# Design review: a nanobody against a FeoA domain protein

The nanobody covers a surface of loops, short strand segments and helical turns on a FeoA domain protein from Coriobacteriales. This surface offers exposed backbone, leucine and histidine side chains, and an arginine.

Target sequence: MEVAMNRLVSESASPATSPVGAQLPLNLVHEGETVHVLKLHGDKATRQHLIELGFVEGSQIKVITHSASGVIVNIKGANLGIDSNMARRITTY

Starting nanobody: QVQLVETGGGLVQPGGSLRLSCTASGFTISDYYMNWVRQAPGKGLEWLSSIDPEDGDTTYADSVKGRFTISRDNAKNTLYLQMNSLQPDDTAVYFCAREGYDEPGSSGTYWGQGTQVTVSS

In silico complex, binder last:
């Protein structure tokens, strides 16, 4: 963990030290991290369902914990359990 | 202890191919979603591909679909990424990552140290 973060910091010597954040599905985001919704994937019904749960582009997500079936996040001040298949449809930054 | 070690990176000309390997220890690779993720110079992490432990189904980011193939060899506990038709924009450090829950207090996602791929003429 620390090695990966240090590696990222040590590579920051270039002019592009701050630009693009991670582009990861929500299920890959480390416990305790705060990210934002970049893009939703899936058919229209799936995307609408995610929007209704609070996953609107730019919305802040804090990853509370991972579980065997998915991930628990805080979004819009509420803790919400998202199964792994749904979490993969939410790309974050 | 969970450990992932990537190998197989290097310098390749545009249009070339490479196969990356990720050897896992401390867990059985076929029990978890396994992923390839890359980080280009000055960019954030970009997810590339996953393999589902349940049925072996594979998924890909649009940027690599048709050019990259994820696979695994369960006997060697090793994940692979076959990369074809490489272009300069594919230059990055490539990581393998294991999703998932282990036990209370777990961080969730485990990462290897990465292997550098450079596509240049």

Numbering is sequential along each chain and follows no antibody scheme. In the starting binder's framework, Gly44, Leu45 and Trp47 form backbone hydrogen bonds with target Val20 and Gln23. CDR1 meets target Leu28 and Arg88, while CDR3 also reaches Asn27, His30 and the stretch from His66 to Ala68. All structures, and all gains, losses and neutral effects, are computational estimates rather than measurements.

## Y101H

With Y101H, predicted binding goes down. Binder Tyr101 lies against target His66, Ser67 and Ala68, whereas the histidine variant cannot be placed reliably. A smaller, more polar ring may cover this stretch less well.

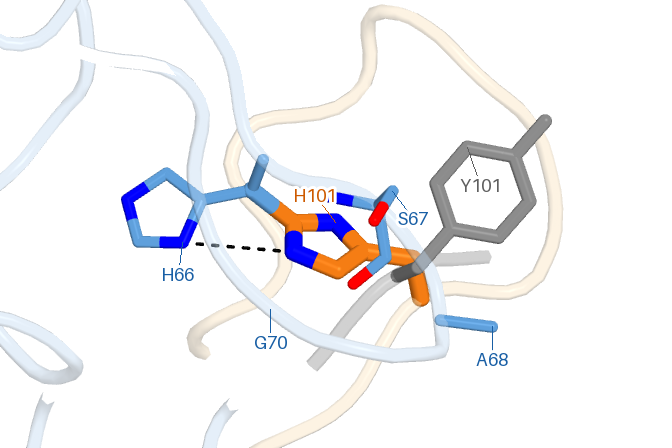
Y101H beside target His66, Ser67 and Ala68, with the old side chain gray, the new one orange and target residues blue. In every panel, a dashed line is a polar contact in that particular model; the text goes by what most predictions agree on, which may be fewer bonds.

## Y33W/N35V

The Y33W/N35V variant is predicted to bind worse than the running best, still the starting design. Binder Tyr33 rests on target Arg88, and binder Asn35 on target Leu28. The variant yields no dependable model of the complex, and this comparison cannot separate the two mutations.

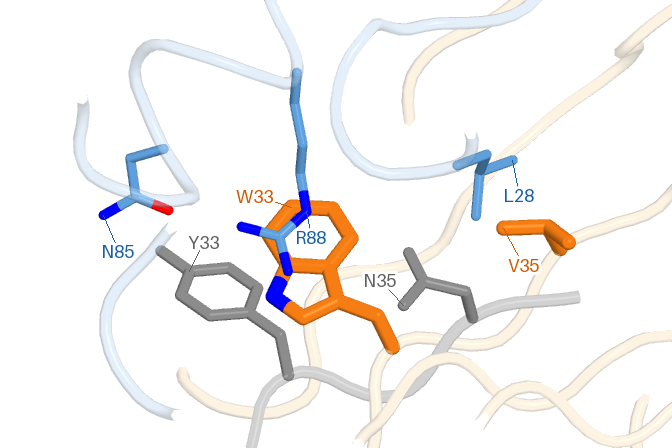
Y33W/N35V with target Leu28, Asn85 and Arg88.

## T109P

The computed interface with T109P is likely better than that of the running best. Binder Thr109 only grazes target Asn27, Leu28 and His30, while proline settles against Leu28, Val29 and His66. Its compact nonpolar ring probably suits this patch and may stiffen CDR3. The binder shifts, its Ser107 losing a hydrogen bond and packing with target His30, and its Glu99 leaving target Leu28. T109P is carried forward.

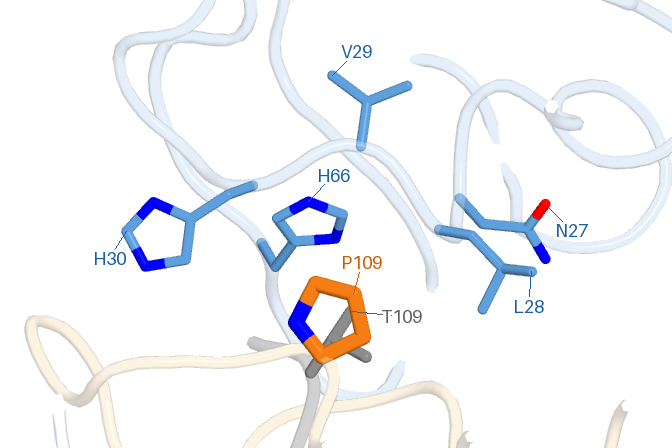
T109P with target Leu28, Val29, His30 and His66.

## D102S

The modelled complex bearing D102S is likely tighter than with the running best. Neither residue at binder position 102 touches the target consistently. The binder shifts and its Tyr101 loses target His66, so the contacts do not explain the gain. D102S joins T109P.

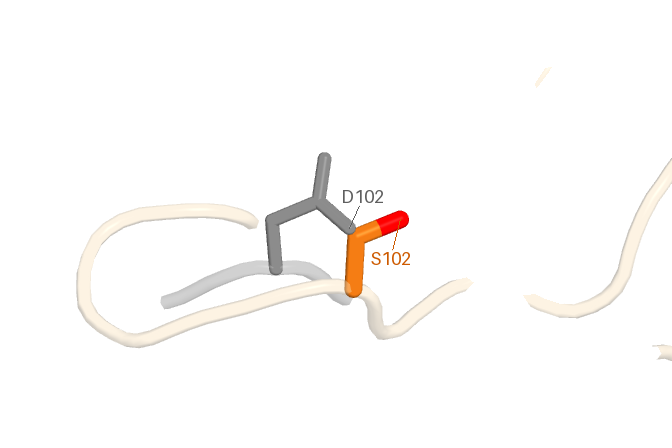
D102S, with no target residue near enough to draw.

## E99F/G108T

Predicted binding drops sharply with E99F/G108T. Binder Glu99 hydrogen-bonds to target Asn27 and forms a salt bridge with Arg88, while binder Gly108 skims target His30 and His66. The variant has no trustworthy placement. Phenylalanine can make neither polar interaction, a plausible cause, although replacing the flexible glycine could also strain the loop.

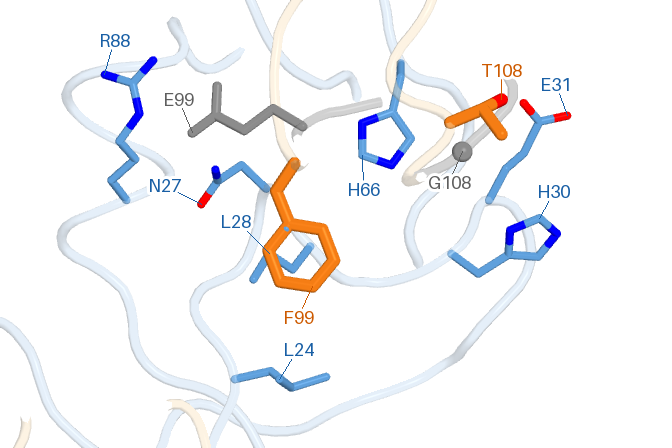
E99F/G108T laid onto the earlier design's pose, with target Asn27, His30, His66 and Arg88.

## P109N

Set against the running best, P109N has worse computed binding. Binder Pro109 contacts target Leu28, Val29, His30 and His66. Asparagine hydrogen-bonds to the target backbone at Asn27 and Leu28 but packs only against Leu28. The new bonds apparently do not repay the lost packing.

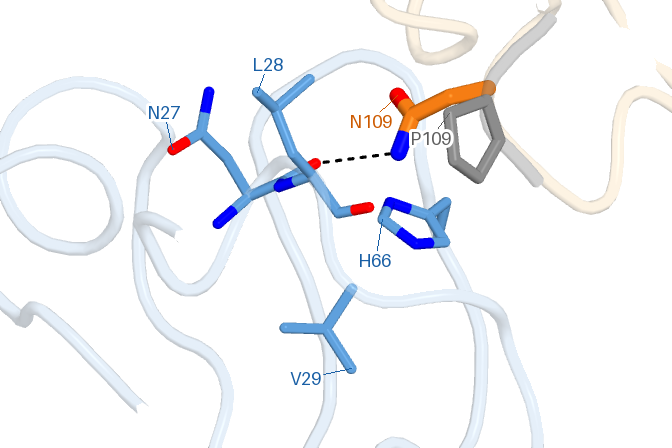
P109N with target Asn27, Leu28, Val29 and His66, the old binder laid onto the new pose.

## N35H/Y101I

For N35H/Y101I, the predicted interface is likely better than that of the running best. Binder His35 keeps the asparagine's contact with target Leu28. At binder position 101, tyrosine covers target Ser67 and Ala68, whereas isoleucine covers His66 and Ser67. A fuller fit on Leu28 or renewed contact with His66 could help, but neither mutation is tested alone. Both are carried forward.

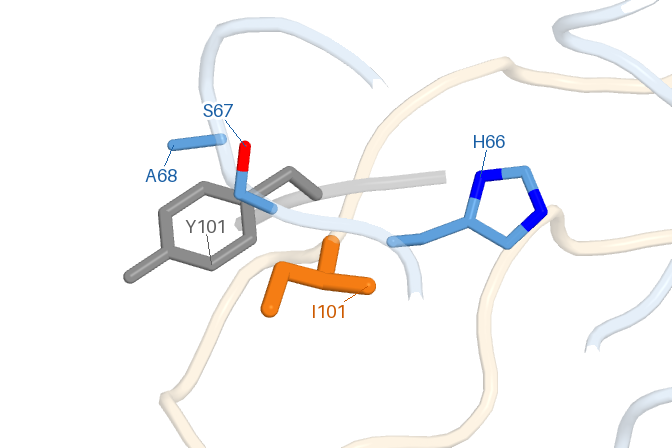
Y101I with target His66, Ser67 and Ala68, the old binder laid onto the new pose.

## S107R/G108N

The complex with S107R/G108N is expected to be looser than with the running best. Binder Ser107 and Gly108 hardly reach the target. The new arginine lies on target His66, and the asparagine hydrogen-bonds to target His30 and the Glu31 backbone. The binder moves, its Ser102 gaining target Ala68 while its Ile101 loses His66 and Ser67. That loss may outweigh the added contacts.

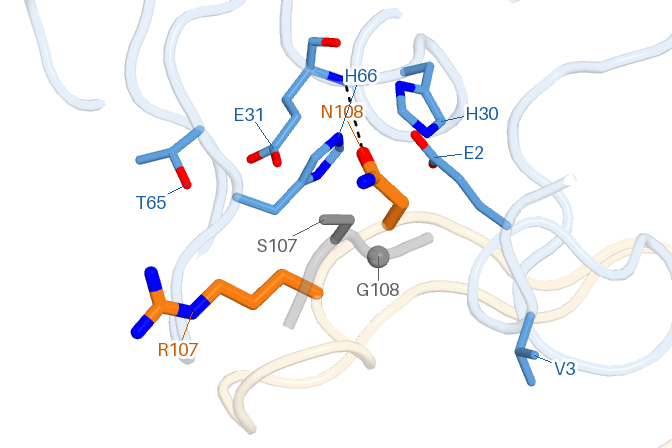
S107R/G108N with target His30, Glu31 and His66.

## Y33W

With Y33W alone, predicted binding stays about level, and the running best is unchanged. Tryptophan, like tyrosine, rests on target Arg88, though the binder shifts and its Leu45 loses target Pro15. Either aromatic face seems to suit the arginine. This casts suspicion on N35V in the earlier pair, although the surrounding sequence now differs.

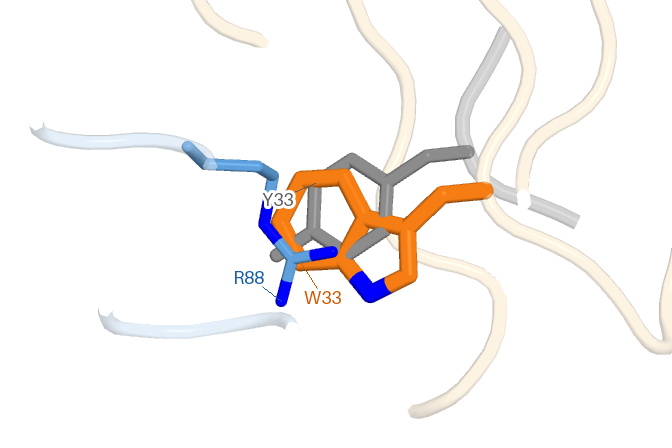
Y33W with target Arg88.

## P109F

The P109F variant is computed to bind far worse than the running best. Binder Pro109 sits against target Leu28, His30 and His66, and with phenylalanine no reliable arrangement emerges. Hydrophobicity alone appears insufficient: the ring may be too large, or the loop may need proline's constraint.

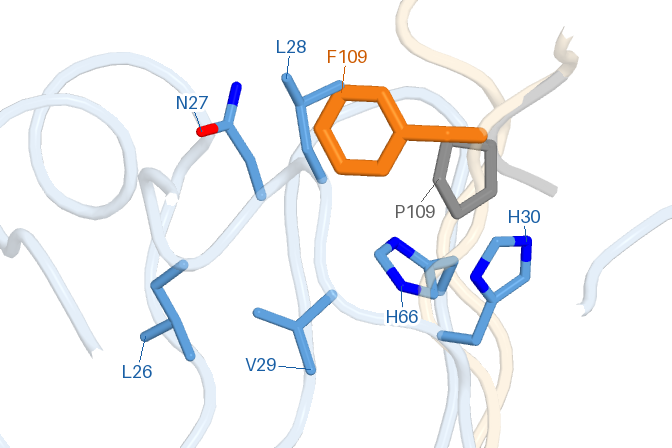
P109F laid onto the earlier design's pose, with target Leu28, His30 and His66.

## I101M

The modelled interface for I101M is likely worse than that of the running best. Methionine touches target Ala68 in place of isoleucine's His66 and Ser67, and binder Leu45 loses target Pro15. A flexible, unbranched chain may hold this spot less well than a branched one.

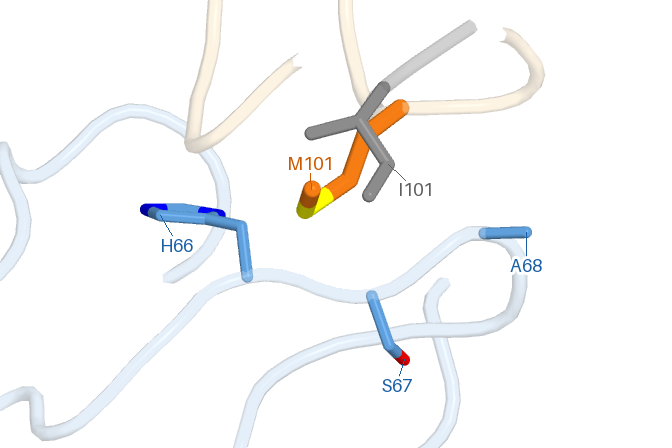
I101M with target His66, Ser67 and Ala68.

## I101F

The binder bearing I101F likely forms a looser predicted complex than the running best. Phenylalanine keeps target Ser67 but gives up His66. As the binder shifts, its Tyr33 gains a hydrogen bond to target Arg88 and its Leu45 loses Pro15. As with methionine, shape seems to matter beyond nonpolar character.

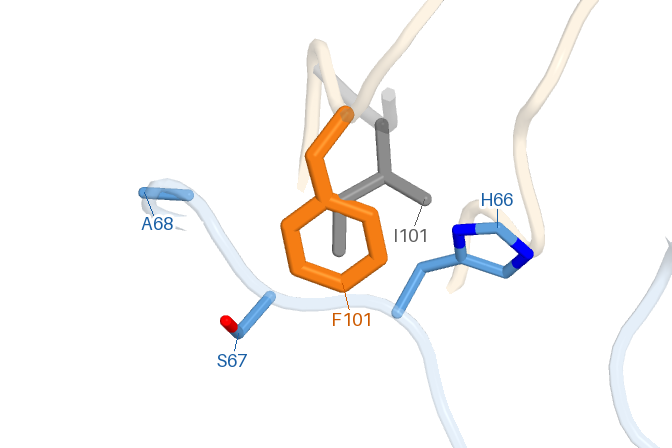
I101F with target His66, Ser67 and Ala68.

## S107W

Computed binding goes down with S107W. Binder Ser107 merely brushes target His30 and Glu31, whereas tryptophan spreads over His66, Ser67 and Ala68, and binder Ile101 loses its hold there. In the shifted complex, binder Lys43 meets target Val20 and binder Ser102 hydrogen-bonds to the target's Ala68 backbone. These additions apparently fail to compensate.

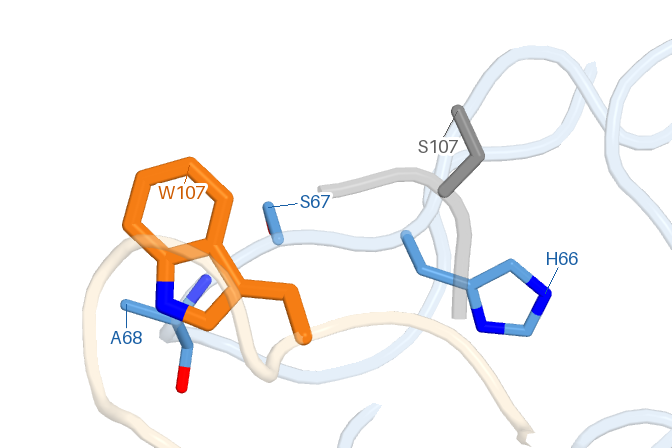
S107W with target His66, Ser67 and Ala68, the old binder laid onto the new pose.

## P109D

Compared with the running best, P109D has far worse predicted binding. Of proline's target contacts, aspartate keeps Leu28 and loses His30 and His66. The binder repositions, gaining contacts that include a salt bridge from its Asp62 to target Lys39. However, its Gly44 loses the backbone bond to target Val20, and its Ile101 leaves His66 and Ser67. Placing a charge against a largely nonpolar patch is probably costly.

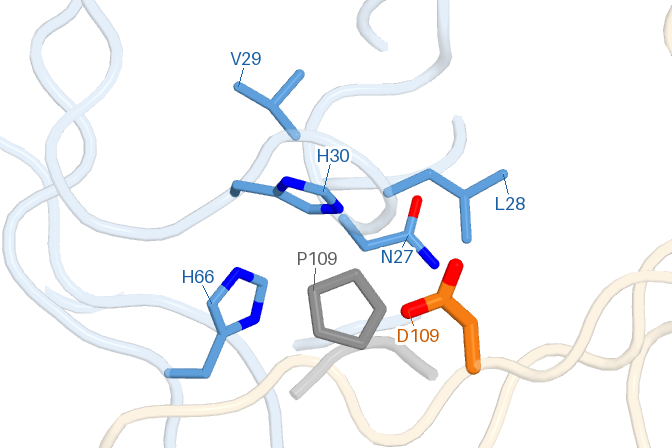
P109D with target Leu28, His30 and His66.

## S107Y

For S107Y, the computed interface is likely worse than that of the running best. Unlike serine, tyrosine covers target His66, Ser67 and Ala68, and binder Ile101 again loses His66 and Ser67. Large side chains at binder position 107 seem to compete with Ile101 for the same surface.

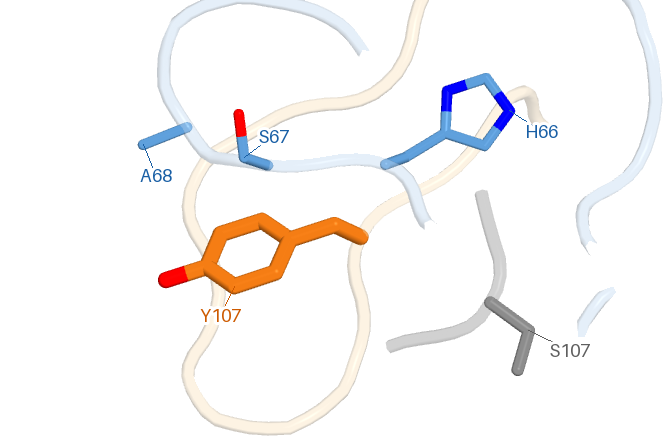
S107Y with target His66, Ser67 and Ala68, the old binder laid onto the new pose.

## Y33E

The complex bearing Y33E is predicted to be far looser than with the running best. Binder Tyr33 lies against target Arg88, and the glutamate variant cannot be positioned with confidence. Although glutamate could in principle pair with arginine, an aromatic face appears more useful here.

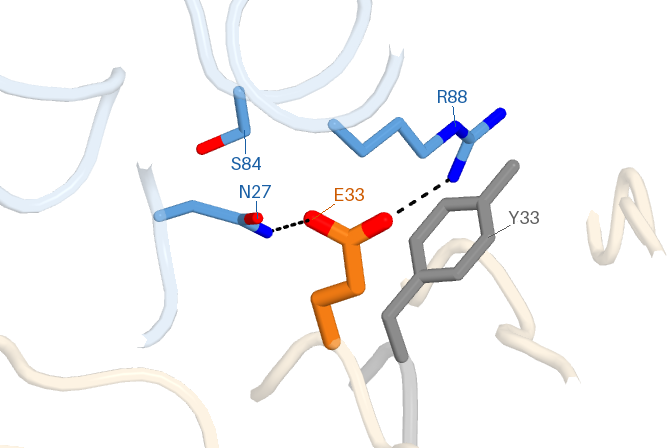
Y33E with target Asn27, Ser84 and Arg88.

## N35H/Y101I/D102S/T109P

The overall best design carries these four mutations. It is predicted to bind far better than the start, with a confidently modelled interface.

Final nanobody: QVQLVETGGGLVQPGGSLRLSCTASGFTISDYYMHWVRQAPGKGLEWLSSIDPEDGDTTYADSVKGRFTISRDNAKNTLYLQMNSLQPDDTAVYFCAREGISEPGSSGPYWGQGTQVTVSS

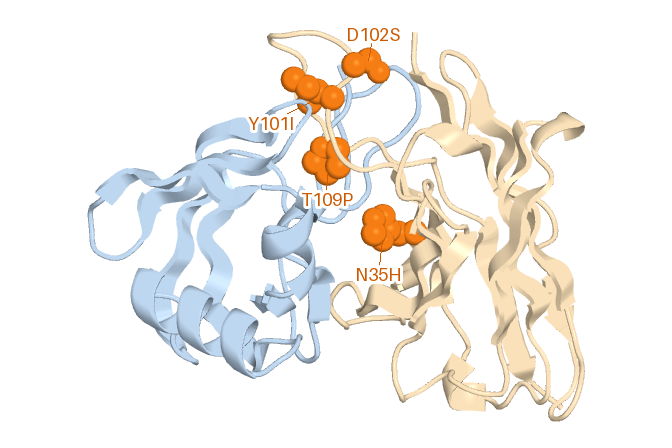
The whole final complex, with the target pale blue, the binder pale orange and side chains that differ from the start as orange spheres.

## What the predictions favor

The favored design keeps its framework, which no variant alters. Binder Gly44, Leu45 and Trp47 bond to the target backbone, Val37 and Leu45 cover target Leu24, Leu45 and Phe95 meet target Pro15, and Trp111 lies on target Ser14 and His30.

In the binder's CDR3, the predictions favor proline at 109 against target Leu28, His30 and His66, and branched isoleucine at 101 against His66 and Ser67. They prefer a small residue at 107 and, for unclear reasons, serine over aspartate at 102. In CDR1, they favor an aromatic at 33 facing target Arg88. Binder Glu99, which pairs with target Asn27 and Arg88, and binder His35, on target Leu28, also look worth keeping, though their evidence comes from paired mutations.

The predictions disfavor bulky, polar or charged replacements for binder Pro109, glutamate at 33, and large residues at 107 that gain contacts at the expense of binder Ile101.